Side-chain swaps in a minibinder against a DUF4240 protein

The target is a DUF4240 domain-containing protein from Micrococcales.

Target sequence: MDRDRMCEIVDGVRARGGGDVDRMAVELFDTLCGLGADEVVAFHRECGRQHRRMFVHPLWCAGDFAIGPLGDDLFADLRTHLLFRGLEVVDEVLADLDALAGYLPADLDEVCLAHELAAAAPDAYQYLTGVDLYEAYPRLAASDLPDGHPLGAVLDPVRYAEVLPRLARWRRRRTPSGSRRHGGF

Starting binder sequence: MSLEELEEIYRFLATAIERITFVINVISEGIKNLEEAYEETGDEKYKEEIEVLEEIRDELMEVLKELLRALRKVSLEIRKMKFRERRRERR

Predicted complex (target, then binder):
């Protein structure tokens, strides 16, 4: 599966889901169930490639700044969230981290719910074949869990607001009272 | 509903999915065997049996699809509760 075909699937799912993660998860599952099993595996692998592209320290740091400390799971959810906003969004944010401010949801629960989009391909494979995807492909990793260490430089937390001014403004407007960390973050 | 109750429902759905998947695979093997018997004998009774099993399998595949959808909804609720619990603990 190439980038253009993945874009078509992602864009179609977002259009039919209206940007709602719950509806998009259903739309993605139904769309993948209409493909061949090999196409579902190829889609899963392409998602993994995009997750590896986003598995970089600068993005993780920007996420930490915007949302608070991200563990591996919530960072995976953020990457999935960006992916299903569109591959052009992924490209934009990787080229300019401050652009993340334009793609964070008002309700941060939507970020953690994005995880369920990563489940669509394994579910569709099981529907199409009756076999667990990871039993059929024992070396295939979950698309949202890259191996190894993130690439790129760790951003200096003291300078976050200086280097990410749009994200800083977004954070001030969106942070609930009493749950926010203070200081150089 | 509590996080513990939702996690229990998740486990029940996952078990049901596993069992339905196993039954679907058994039926698929049965159909394959009947197709071979039809090819060997030409006996039309095998085609009738295949049609019945195919209908049953189709119905079970629709149940499997709905169980997978239900599992996703329960999983989404579990993740919402875990994320909100983390925010409360950090106050």
């Amino acid at each position: 599966m190439d980038r253009d075909r993945m874009c078509e699937i992602v864009d179609g799912v977002r259009a039919r889901g209206g940007g709602d993660v719950d509806r998009m998860a259903v739309e993605l599952f139904d769309t993948l169930c209409g493909l061949g099993a090999d196409e579902v595996v190829a889609f899963h692998r392409e998602c993994g490639r995009q997750h590896r592209r986003m598995f970089v320290h600068p993005l993780w740091c920007a996420g930490d700044f915007a949302i608070g400390p991200l563990g591996d799971d919530l960072f995976a959810d953020l990457r999935t969230h960006l992916l299903f906003r569109g591959l052009e969004v992924v490209d934009e944010v990787l080229a300019d981290l401050d652009a993340l401010a334009g793609y964070l949801p008002a309700d941060l629960d939507e970020v953690c719910l994005a995880h369920e989009l990563a489940a669509a391909a394994p579910d569709a494979y099981q529907y199409l074949t009756g076999v667990d995807l990871y039993e059929a492909y024992p070396r295939l990793a979950a698309s949202d869990l890259p191996d190894g260490h993130p690439l790129g430089a760790v951003l200096d937390p003291v300078r976050y607001a200086e280097v990410l001014p749009r994200l800083a403004r977004w954070r001030r407007r969106r942070t609930p009272s009493g749950s926010r960390r203070h200081g150089g973050f | 509903m509590s996080l513990e109750e939702l996690e229990e429902i998740y486990r029940f759905l996952a078990t049901a999915i596993e069992r339905i998947t196993f039954v679907i695979n058994v039926i698929s093997e049965g159909i394959k065997n009947l197709e071979e018997a039809y090819e060997e004998t030409g006996d039309e009774k095998y085609k009738e049996e295949i049609e019945v099993l195919e209908e049953i399998r189709d119905e079970l595949m629709e149940v499997l699809k709905e169980l997978l959808r239900a599992l996703r909804k329960v999983s989404l609720e579990i993740r919402k509760m875990k994320f909100r619990e983390r925010r409360r603990e950090r106050r």

All structures and outcomes described here are predictions from a structural model, and none has been checked by experiment.

Trial 1 makes the swap Leu76Val in the binder's second helix, and the variant scores above the starting design, becoming the current lead. Leucine lies against target Asp22, Leu113 and Glu116. Valine leaves Asp22 and adds target Cys112 and His115 as the binder shifts, and binder Ser75 moves its hydrogen bond from target Glu116 to His115. The shorter side chain may let the helix seat better.

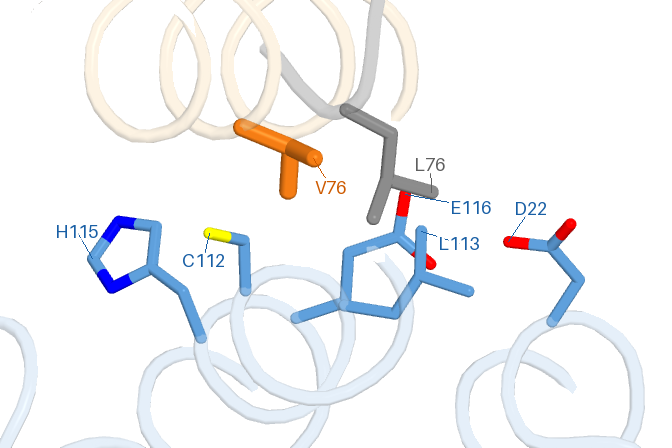
Leu76Val, with the old side chain in gray, the new one in orange, and target Asp22, Cys112, Leu113, His115 and Glu116 in blue. Throughout, dashed lines are the polar contacts of just the one model drawn; the text goes by what most predictions agree on, which may be fewer bonds.

Trial 2 combines Asn25Gly in the first helix with Leu64Met in the second. The predicted effect is negative, and neither is kept. Glycine gives up asparagine's faint contact with target Thr129 and Gly130, while methionine meets target Tyr127 as leucine does. Glycine may loosen the helix, but the two effects cannot be separated.

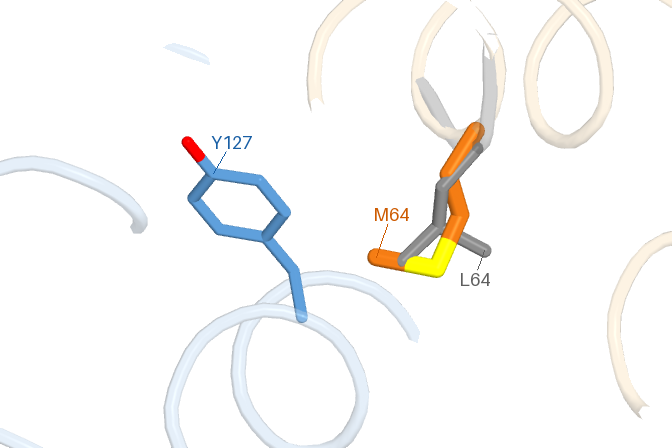
Leu64Met beside target Tyr127.

In trial 3, Met61Gln in the second helix gives a better predicted binder and is carried forward. Both side chains rest on target Tyr127. In later models glutamine also hydrogen-bonds to that residue's backbone, which suggests that an amide suits this site better than a thioether.

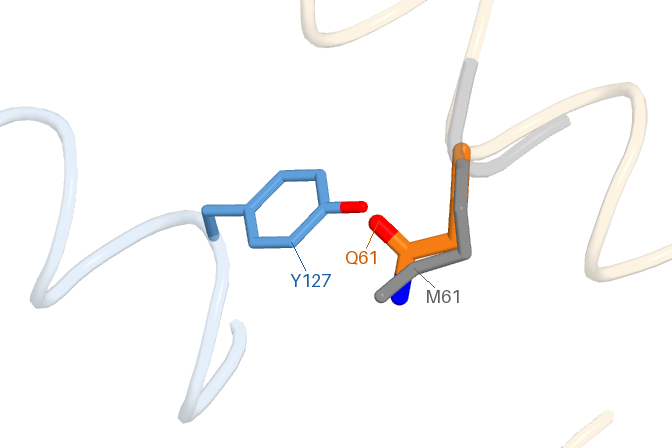
Met61Gln beside target Tyr127.

Trial 4 pairs Lys65Glu with Ser75Tyr, both in the second helix, and scores far below the current lead, which stands. Lys65 lies along target Phe29 and Tyr127 and forms a salt bridge with target Asp30, while Ser75 hydrogen-bonds to target His115. The variant cannot be placed reliably on the target. Charge repulsion at Asp30 and crowding by the tyrosine ring are both plausible, but neither swap is tested alone.

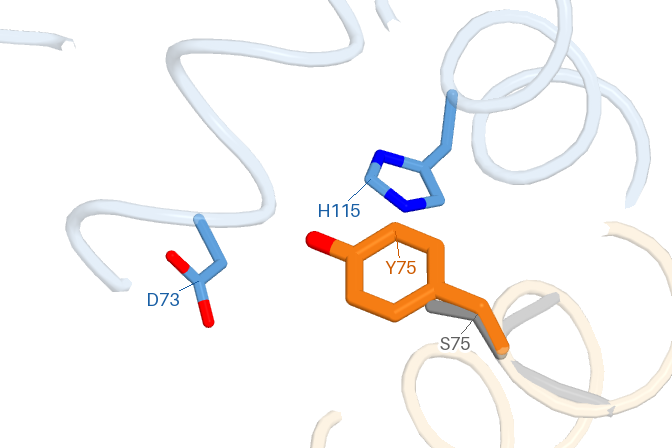
Ser75Tyr near target Asp73 and His115, with the variant superimposed on the earlier design's pose.

Trial 5, Arg79Asp in the second helix, scores about level with the current lead and is not adopted. Arginine forms a salt bridge with target Asp77 and hydrogen bonds with target His115 and the Asp73 backbone. Aspartate keeps a bond to His115 but sits near the like charge of target Glu116. The binder shifts, bringing its Leu68 against target Phe29 and Tyr127 and its Lys65 against target Cys33, which may offset the losses.

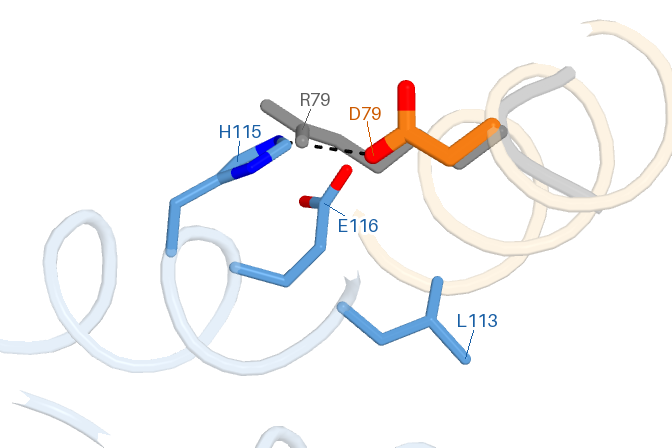
Arg79Asp near target Leu113, His115 and Glu116, with the old binder superimposed on the new pose.

With Lys80Pro in the second helix, the trial 6 variant is predicted to bind more weakly and is set aside. Lysine touches target Asp109 and Cys112, whereas proline touches Asp109 and Leu113. The binder moves, and its Lys65 loses the salt bridge to target Asp30. Proline lacks the backbone amide hydrogen that a helix uses, so distortion could explain such distant changes.

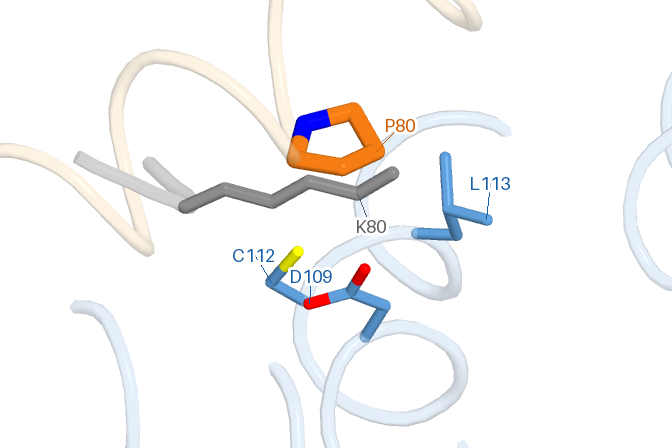
Lys80Pro with target Asp109, Cys112 and Leu113.

Trial 7 introduces Thr21Ser in the first helix, and the result is superior by the score and becomes the current lead. Serine preserves threonine's hydrogen bond to target Gln126 and its contact with target Gly130. Binder Ile17 now reaches Gln126, and binder Arg72 settles against target Asp123. The hydroxyl appears to be the useful part, and shedding the methyl may ease the fit.

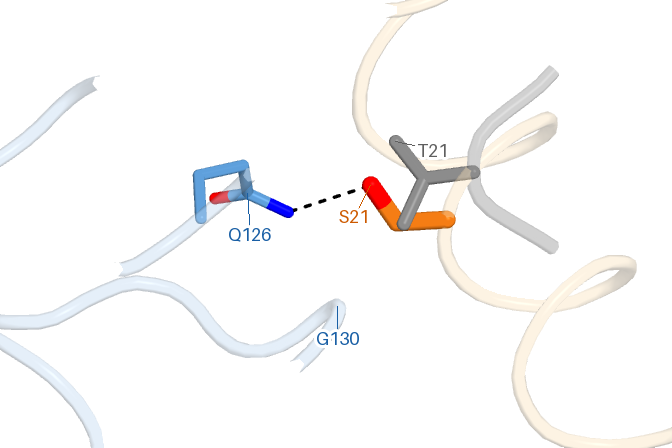
Thr21Ser with target Gln126 and Gly130.

For Arg79His, in trial 8, the predicted effect is strongly negative, so arginine stays. Histidine still touches target Cys112 and His115 but makes none of arginine's hydrogen bonds or its salt bridge. Binder Lys73 also loses its salt bridges to target Asp22 and Glu116. Because aspartate is tolerated here, loss of positive charge cannot be the whole explanation. The hydrogen bond to His115, shared by arginine and aspartate, may matter more.

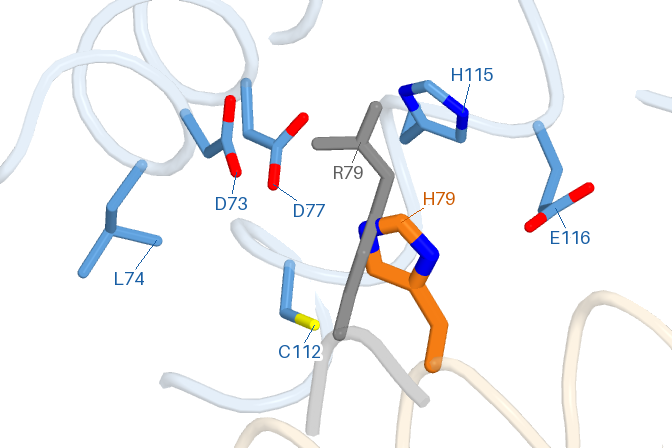
Arg79His among target Asp73, Leu74, Asp77, Cys112, His115 and Glu116.

In trial 9, the Ser75Gly variant is predicted to bind more tightly and takes over as the current lead. Serine's hydrogen bond to target His115 disappears, and glycine only grazes that residue. Elsewhere, binder Leu64 meets target Tyr127 and binder Arg86 gains a hydrogen bond to the backbone of target Pro69. Room at position 75 may be worth more than the bond it replaces.

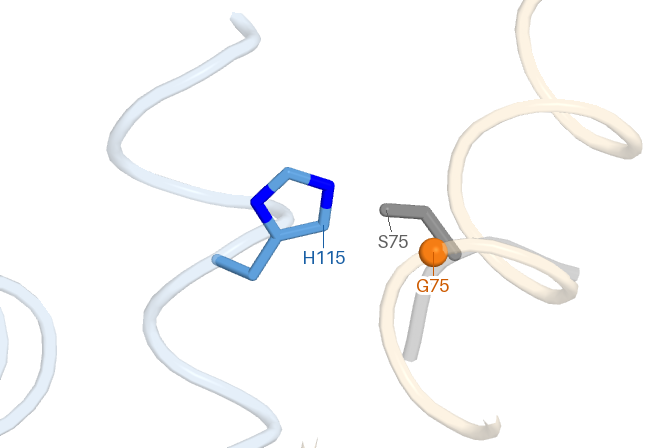
Ser75Gly beside target His115.

Trial 10, Arg86Gln near the end of the second helix, has an essentially neutral predicted effect and is not kept. Glutamine loses the backbone hydrogen bond to target Pro69 and only brushes target Pro69, Gly71 and Leu74. That bond therefore seems dispensable, and is unlikely to explain the previous gain.

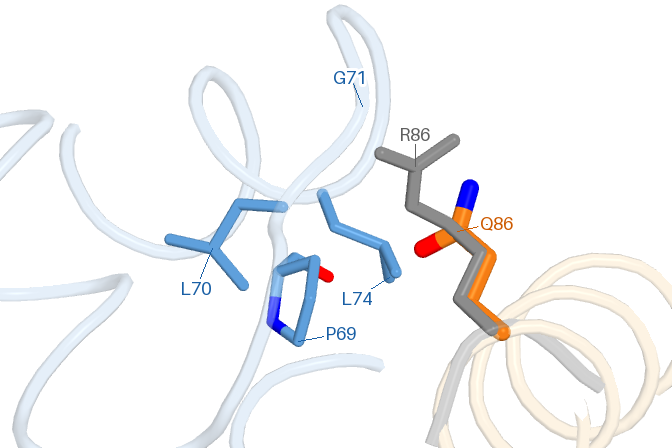
Arg86Gln near target Pro69, Leu70, Gly71 and Leu74.

Val76Ile, in trial 11, yields a much poorer predicted binder, and valine is retained. Isoleucine keeps valine's contacts with target Leu113 and Glu116 but loses His115. Farther along, binder Phe83 parts from target Ile67, and binder Arg87 loses its salt bridge to target Asp109. Since leucine also scores below valine, the site seems to have little room for an extra carbon.

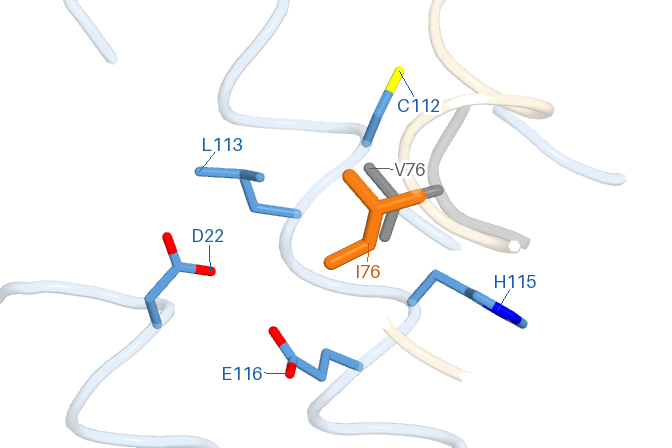
Val76Ile among target Asp22, Cys112, Leu113, His115 and Glu116.

Trial 12 makes Val23Pro and Ile24Val together in the first helix. It scores above the current lead, and both are carried forward. Position 23 has no stable target contact before or after, whereas Val24 gains a contact with target Gly130. Binder Asn25 now hydrogen-bonds to the backbone of target Thr129 and lies against Gly130 and Val131. The pair may reshape the helix to fit this target loop, though neither swap can be credited alone.

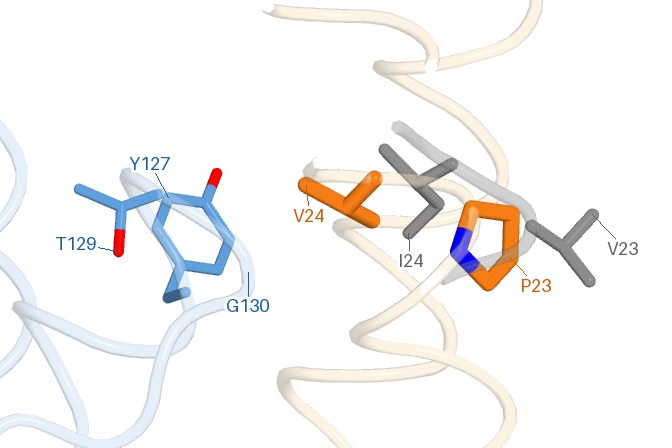
Ile24Val and Val23Pro with target Tyr127, Thr129 and Gly130.

Trial 13, Leu68Met in the second helix, leaves the score about unchanged, and leucine remains. Leucine touches target Asp123, while methionine also reaches target Phe29, Gln126 and Tyr127. The wider contact brings no predicted benefit, perhaps because ordering a flexible side chain has a cost.

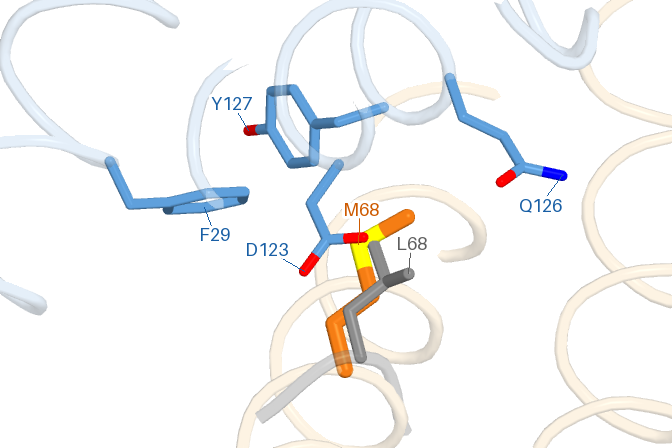
Leu68Met among target Phe29, Asp123, Gln126 and Tyr127.

In trial 14, Gln61Tyr is far inferior by the score and is dropped. Glutamine rests on target Tyr127 and hydrogen-bonds to its backbone, but the variant has no dependable bound arrangement to compare. A rigid ring may not fit where the flexible methionine and glutamine both do.

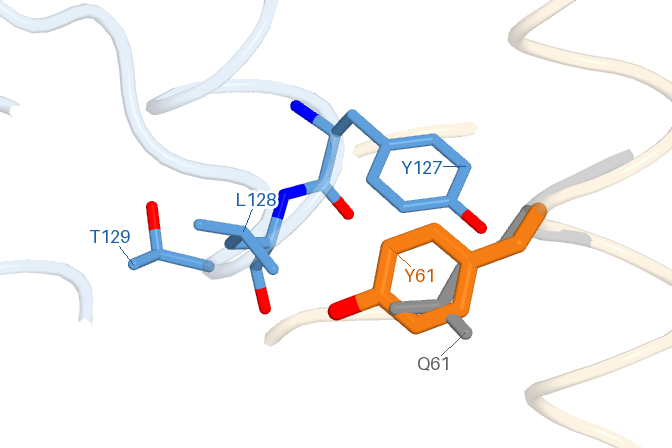
Gln61Tyr near target Tyr127, Leu128 and Thr129, with the variant superimposed on the earlier design's pose.

With Arg84Lys in the second helix, the trial 15 variant is predicted to bind about as tightly as the current lead, which stands. Both residues form a salt bridge with target Asp109, so either positive group appears to serve.

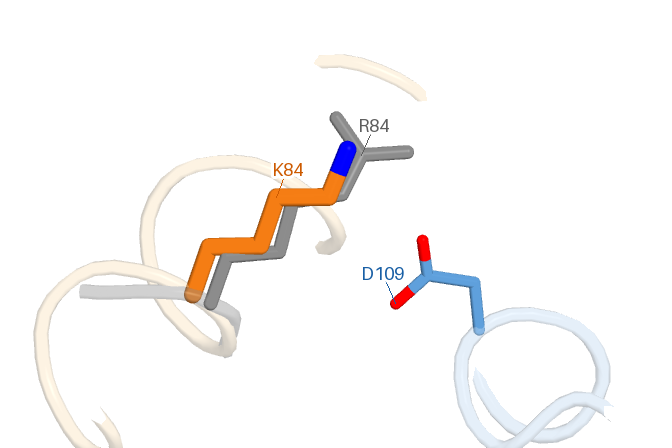
Arg84Lys beside target Asp109.

Trial 16, Val24Met, scores below the current lead and is not adopted. Methionine still touches target Gly130, but binder Asn25 loses its hydrogen bond to target Thr129 and its contacts with Gly130 and Val131. These are also weak or absent in the designs with isoleucine at position 24, suggesting that the smaller valine helps its neighbor approach the loop.

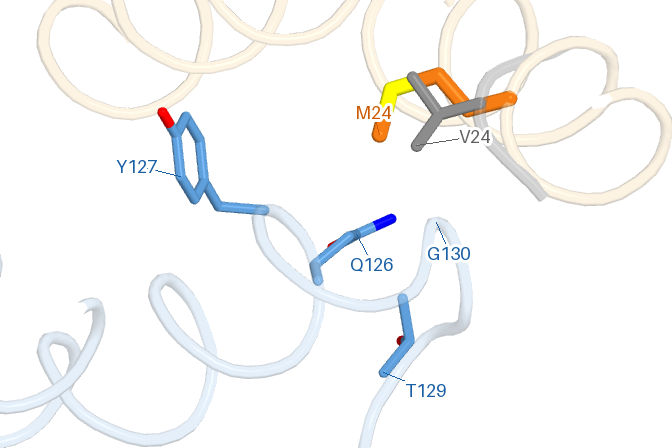
Val24Met with target Gln126, Tyr127, Thr129 and Gly130.

The best design overall comes from trial 12. It carries Thr21Ser, Val23Pro, Ile24Val, Met61Gln, Ser75Gly and Leu76Val, scores far above the start, and has a confidently predicted interface.

Final binder sequence: MSLEELEEIYRFLATAIERISFPVNVISEGIKNLEEAYEETGDEKYKEEIEVLEEIRDELQEVLKELLRALRKVGVEIRKMKFRERRRERR

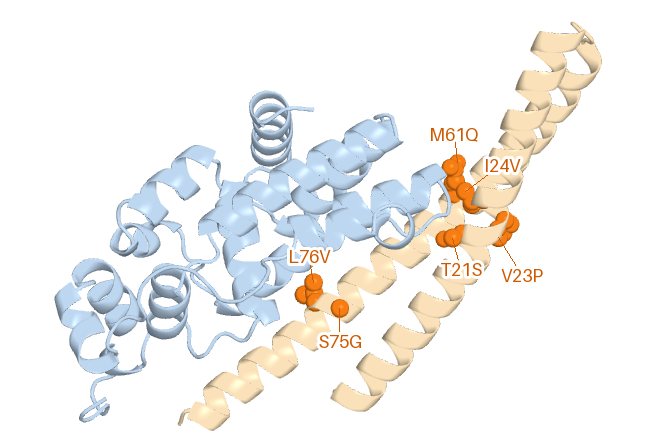
The final complex, with the target in pale blue, the binder in pale orange, and side chains that differ from the start as orange spheres.

The predictions favor compact binder residues at two sites: Gly75 and Val76 against the target helix around His115, and Ser21 and Val24, accompanied by Pro23, near target Gln126 and Gly130. They also favor amides at binder positions 25 and 61, which hydrogen-bond to the target backbone. Binder Leu64 and Phe83 supply nonpolar contact, while binder Lys65, Arg72, Lys73, Arg79, Arg84 and Arg87 pair with the target's acidic residues, although most of these charges are not tested singly and that at 79 is replaceable. The predictions disfavor side chains larger than valine at binder positions 24 and 76, tyrosine at 61, histidine at 79, proline at 80, and the combinations Lys65Glu with Ser75Tyr and Asn25Gly with Leu64Met.